Designing a minibinder for a DUF982 protein

The target is a DUF982 domain-containing protein from Phyllobacteriaceae.

Target sequence: MDTTAFRISVRLSLGGDVVEVDTLNEAAEFLRHWPAARRGPVYTCALKGCEAALGGTMKVEDARRAFESFARITGILVNSRRIAVGPGATGLSFPGTAVRH

Starting binder sequence: SEEEERERLLERLERKAMEIIAGADTSEEEEKLRKMGFSDEEIEEILNIAMVHAFLRAVDVIEEMSIEEMKELLEKLEQ

In silico complex, binder last:
């Protein structure tokens, strides 16, 4: 079992597509490609959190939460209720704000 | 819905927390660490890890709040 796997995927809305981030390695790789002009303190927090967890000095769940907060604050987080998709699911909206610097 | 409102409040509160934490003046801490013999690179890493822990503690507190508590906190922070 991959010990870097997230307990719950972090889902991102990117250019109209939904991307699931399932592991620390995927999160760190996503962050390393985040536009340099948009690398503020929440970016730094998420990246350092993921790196610390990969190095064994931070819990994987803490890094996941930092990455989720990064996604929320930057406006790309998709509501996690997609995991529970079934008949009669209520209409869900994405987190409200477009990404801003 | 309550879920949508909660997510909106989380976004605002977590953004505020990050602004406060990232805007904190760390110059005294940096000087103390430099006097202890840490390099500029080591100091940056120490402070970045401290920032991560501070932010996660704030997120833990915020995520345990009710919607009403979140609204009250936002009102105080935006005064």
């Amino acid at each position: 079992m991959d010990t870097t796997a997230f307990r719950i995927s972090v889902r991102l809305s990117l250019g109209g597509d939904v991307v699931e981030v399932d592991t620390l390695n995927e999160a760190a790789e996503f962050l390393r490609h985040w536009p340099a002009a948009r690398r503020g303190p929440v970016y730094t927090c998420a990246l350092k959190g993921c790196e610390a967890a990969l190095g064994g000095t931070m819990k994987v769940e803490d890094a996941r939460r930092a990455f989720e907060s990064f996604a929320r604050i930057t406006g790309i987080l998709v509501n996690s209720r997609r995991i529970a998709v079934g008949p009669g699911a209520t209409g869900l909206s994405f987190p409200g704000t477009a990404v801003r610097h | 819905s309550e879920e949508e409102e909660r997510e909106r409040l989380l976004e605002r509160l977590e953004r505020k927390a990050m602004e406060i934490i990232a805007g904190a003046d760390t110059s005294e801490e940096e000087e103390k660490l430099r006097k202890m013999g840490f390099s500029d690179e080591e100091i940056e890493e120490i402070l970045n890890i401290a920032m991560v822990h501070a932010f996660l503690r704030a997120v833990d507190v915020i995520e345990e709040m009710s919607i009403e508590e979140m609204k009250e906190l936002l009102e105080k922070l935006e005064q």

All structures and binding outcomes here are computed predictions, and none comes from an experiment.

Problem: In helix 3 of the starting binder, L56 rests against target D62, R65 and A66. What does L56F do?

Solution: Computed binding goes down sharply, so the starting design remains the current lead. The mutant cannot be placed reliably on the target, which leaves its contacts unknown. The ring may be too bulky for the space leucine fills.

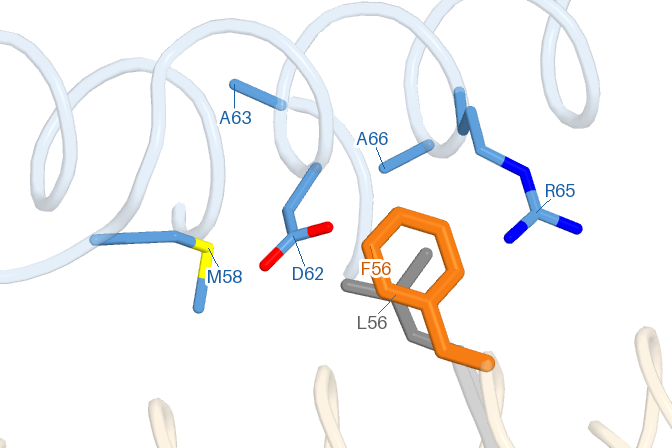
L56F is shown with the old side chain in gray, the new one in orange, and target M58, D62, R65 and A66 in blue. Throughout, dashed lines are the polar contacts of just the one model drawn; some don't hold up in repeat predictions, and the text doesn't count them.

Problem: Binder E4, in helix 1, has no lasting contact with the target. How does E4V fare?

Solution: Predicted binding is about the same, and the change is not kept. Valine makes no lasting contact either, which probably explains the indifference.

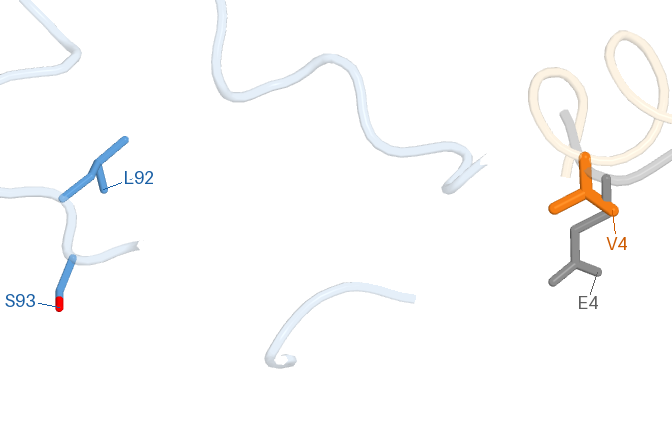
E4V is shown with target L92 and S93.

Problem: Binder D60, in helix 3, forms a salt bridge with target R65. What follows from D60S?

Solution: The calculation has no real preference, so D60 stays. Serine hydrogen-bonds to the same arginine, suggesting that a neutral polar partner can stand in for a charged one.

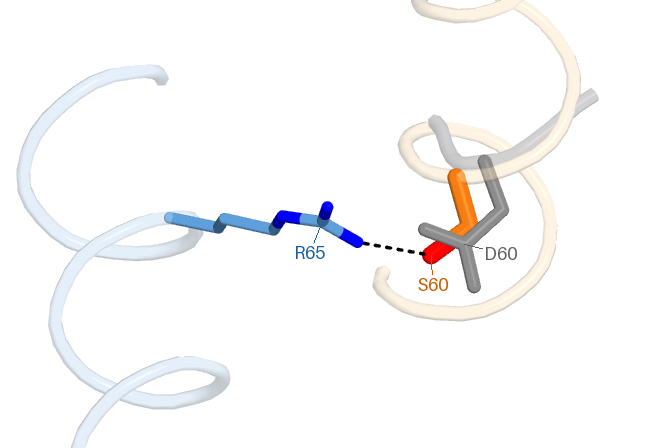
D60S is shown with target R65.

Problem: Binder A22, in helix 1, touches target P41. Does A22N matter?

Solution: Computed binding hardly moves, and the current lead stands. Asparagine touches the same proline, with no new hydrogen bond to the target from its amide.

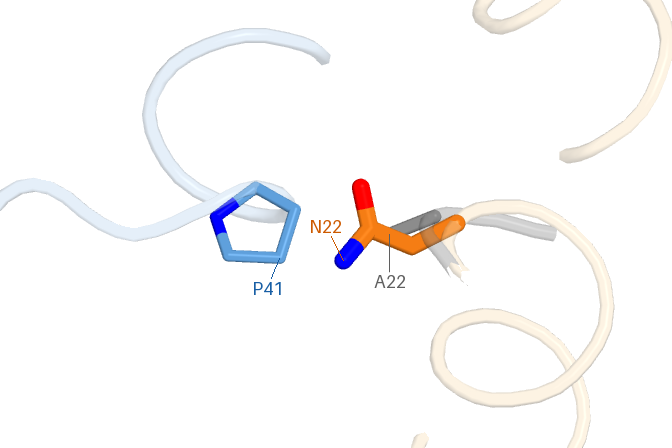
A22N is shown with target P41.

Problem: Binder E11, in helix 1, lies against target R72. What happens when E11D shortens it?

Solution: The mutant is predicted to bind about as well and is set aside. Aspartate only grazes target R72, and the binder shifts. Binder E7 and L10 lose target R72, and binder E14 loses its hydrogen bond to target S69. New contacts from binder E45 and I49 to target T57 and M58, respectively, may compensate.

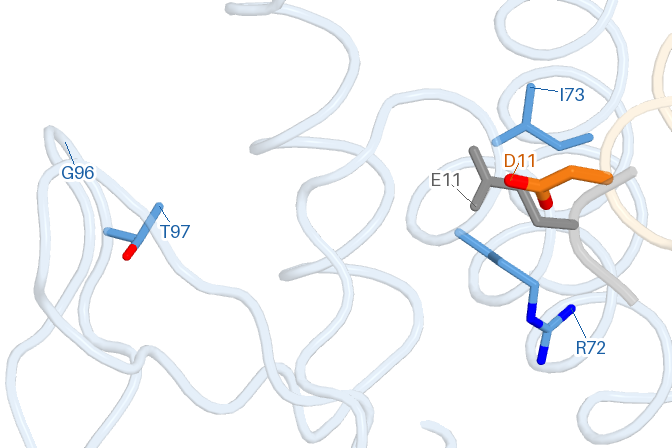
E11D is shown with target R72 and I73.

Problem: E11Y puts an aromatic ring where the binder's glutamate meets target R72. What is the effect?

Solution: Computed binding stays level, and the change is dropped. Tyrosine contacts target R72 and I73, and binder M51 and F55 gain packing. Losses elsewhere, including the hydrogen bond from binder R15 to the backbone of target I73, may cancel those gains.

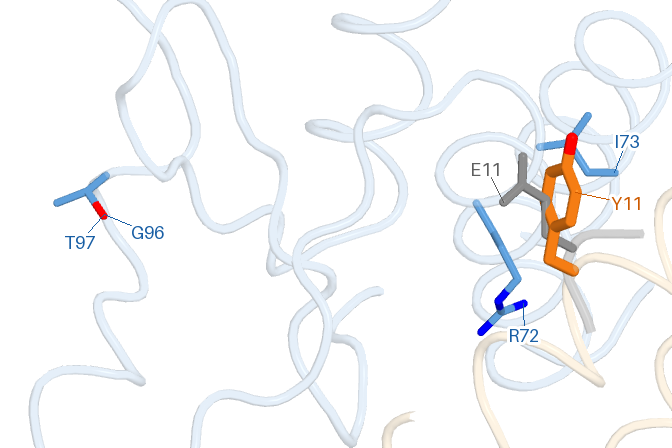
E11Y is shown with target R72 and I73.

Problem: Binder R15, in helix 1, leans on target I73 and hydrogen-bonds to its backbone. How does R15P compare?

Solution: It is neither favored nor disfavored by the calculation, so R15 stays. Proline keeps the packing but loses the hydrogen bond, which seems to contribute little. Proline usually strains a helix, though no such cost shows in this outcome.

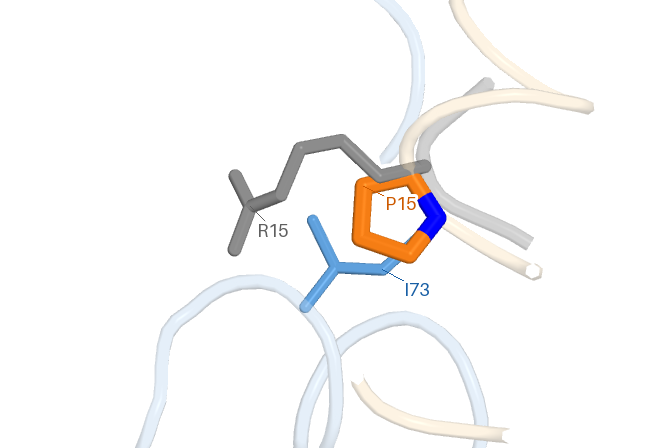
R15P is shown with target I73.

Problem: A22V enlarges the binder's alanine that touches target P41. What does the calculation say?

Solution: Predicted binding is essentially unchanged, and alanine is retained. Valine still meets target P41, as binder M51 now does, while binder V52 loses target M58. As with asparagine, extra size here appears to add little.

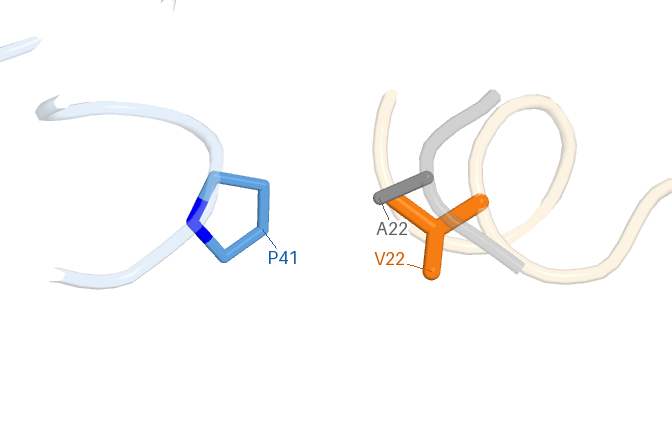
A22V is shown with target P41.

Problem: Binder M18, in helix 1, sits on target P41, V42 and C45. What comes of M18Y?

Solution: This mutant is predicted to bind far more weakly and is discarded. Tyrosine keeps those contacts and adds hydrogen bonds to the backbone of target P41 and C45. However, the binder shifts, and its L10, E11 and E14 lose their packing against target R72. The rigid ring probably displaces helix 1 where flexible methionine can adapt.

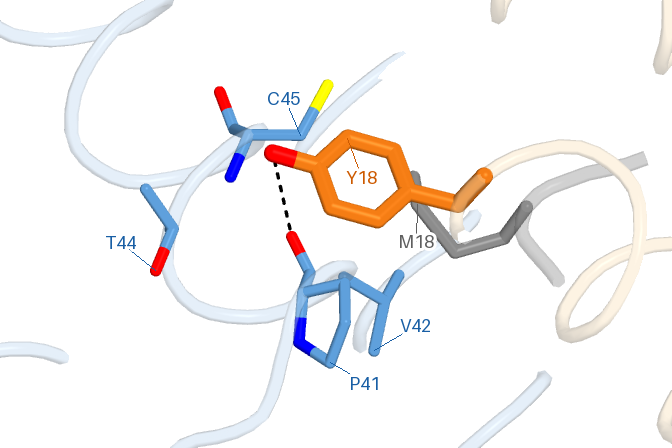
M18Y is shown with target P41, V42, T44 and C45.

Problem: Binder I49, in helix 3, only brushes target K48 and A52. Does I49F alter the prediction?

Solution: Computed binding holds steady, and the current lead is retained. Phenylalanine finds no stable contact, so its larger surface apparently goes unused. Binder E14 also loses its packing against target I73.

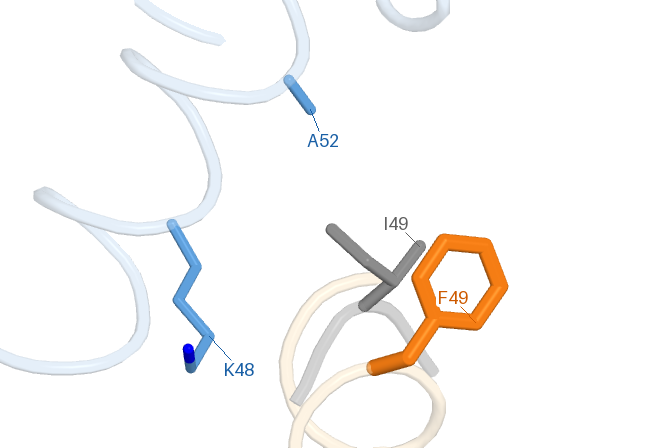
I49F is shown with target K48 and A52.

Problem: L56Y replaces the binder's leucine against target D62, R65 and A66. How does this mutant do?

Solution: It is strongly disfavored by the calculation, and leucine stays. Tyrosine touches target D62 and R65 but no longer A66. Together with L56F, this suggests that aromatic rings fit the site poorly.

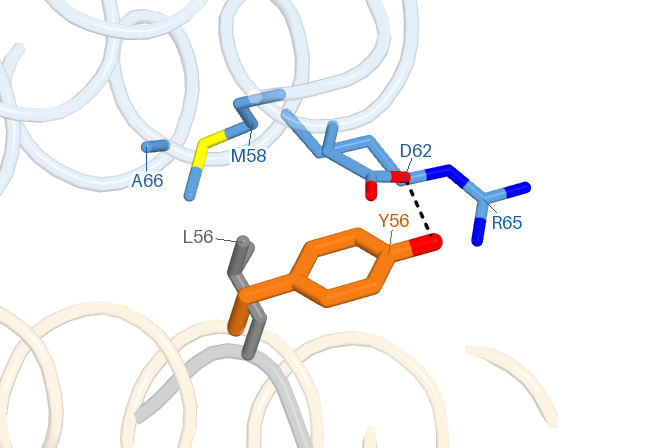
L56Y is shown with target M58, D62, R65 and A66.

Problem: Binder V52, in helix 3, nestles against target C45 and M58. What results from V52W?

Solution: Computed binding goes down steeply, so the change is rejected. Tryptophan keeps both contacts and also reaches target K48, G49 and A52, while binder M51 gains target P41. These contacts do not explain the drop, though the large ring may crowd a closely fitted spot.

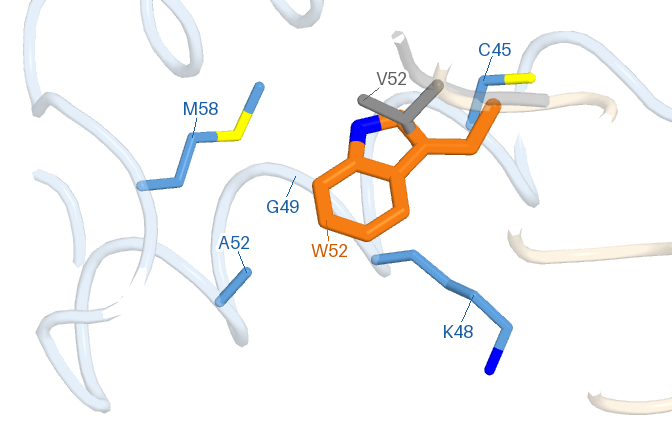
V52W is shown with target C45, K48, G49, A52 and M58.

Problem: E11R reverses the charge of the binder's glutamate that lies against target R72. What is expected?

Solution: The mutant is predicted to bind more tightly and becomes the current lead. Arginine still lies against target R72 and adds hydrogen bonds to the backbone of target R72 and I73. Its long side chain can donate to backbone carbonyls, which may outweigh the nearby like charge. Neither aspartate nor tyrosine makes these bonds.

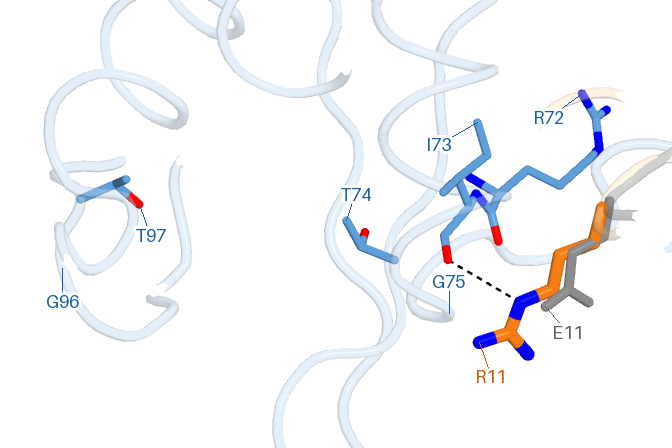
E11R is shown with target R72, I73, T74 and G75.

Problem: In helix 1 of the current lead, E14 hydrogen-bonds to target S69, touches target R72 and I73, and forms a salt bridge with that arginine. What does adding E14I do?

Solution: Computed binding goes up, making E11R/E14I the current lead. Isoleucine touches only target I73, and the binder shifts. Binder R11 now packs against target I73 instead of hydrogen-bonding to it, and binder E45 and I49 engage target T57. Binder E45 loses its salt bridge to target K48, and binder M51 leaves target T44. Nonpolar packing against target I73 may be worth more than the lost polar contacts, although the shift makes the cause uncertain.

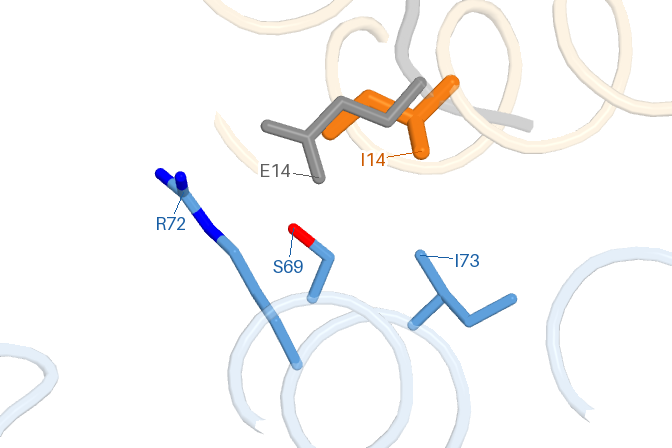
E14I is shown with target S69, R72 and I73.

Problem: In the current lead, L56 contacts target D62 and R65. How does L56Q fare?

Solution: Predicted binding is much weaker, and the change is not carried forward. Glutamine keeps both contacts and hydrogen-bonds to the backbone of target D62. That bond may not repay the cost of removing an amide from water. Taken with the aromatic mutants, this suggests that both leucine's shape and its nonpolar character matter.

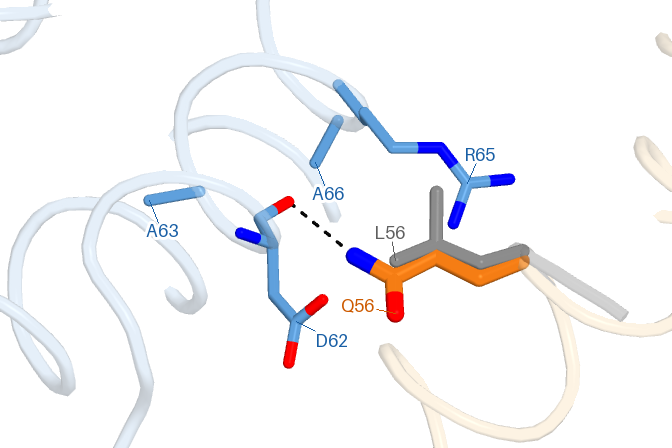
L56Q is shown with target D62, A63, R65 and A66.

Problem: Binder R15 still touches target I73 and hydrogen-bonds to its backbone. What happens with R15K?

Solution: The calculation finds little difference, and the current lead stands. Lysine keeps the packing without the hydrogen bond, and binder F55 loses target V42. As with proline, the bond looks dispensable.

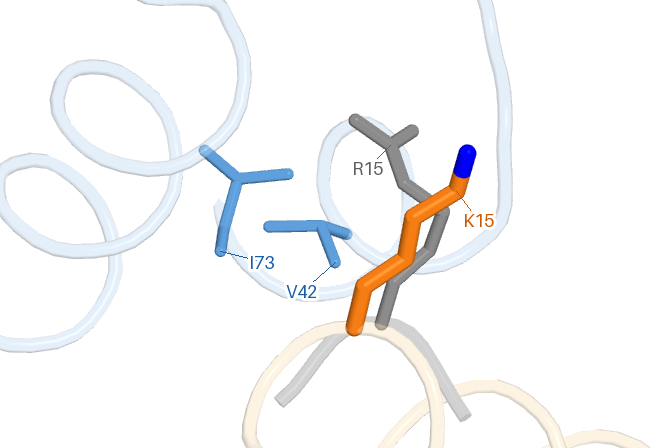
R15K is shown with target V42 and I73.

The best design overall is E11R/E14I, which has a confidently modelled interface and is predicted to bind far more tightly than the start.

Final binder sequence: SEEEERERLLRRLIRKAMEIIAGADTSEEEEKLRKMGFSDEEIEEILNIAMVHAFLRAVDVIEEMSIEEMKELLEKLEQ

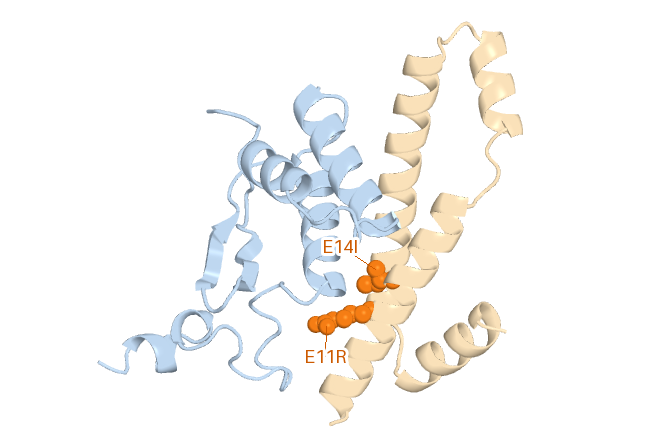
The final complex is shown with the target in pale blue, the binder in pale orange and the E11R/E14I side chains as orange spheres.

For this target, the predictions favor a binder whose helices 1 and 3 cover target P41, V42, C45, M58 and I73 with largely nonpolar side chains. On the binder, they favor arginine at 11 and isoleucine at 14 beside target I73, flexible methionine at 18, compact valine at 52 and leucine at 56. Binder M51 and F55 also pack in this core, and binder E7 and E63 form salt bridges with target R72, but these positions are untested.

Binder positions 4, 15, 22, 49 and 60 tolerate the changes tried without a predicted gain. The changes to avoid are aromatic rings at 18, 52 or 56 and glutamine at 56. At those positions, the predictions appear to favor a well-fitting nonpolar side chain over extra contacts or hydrogen bonds.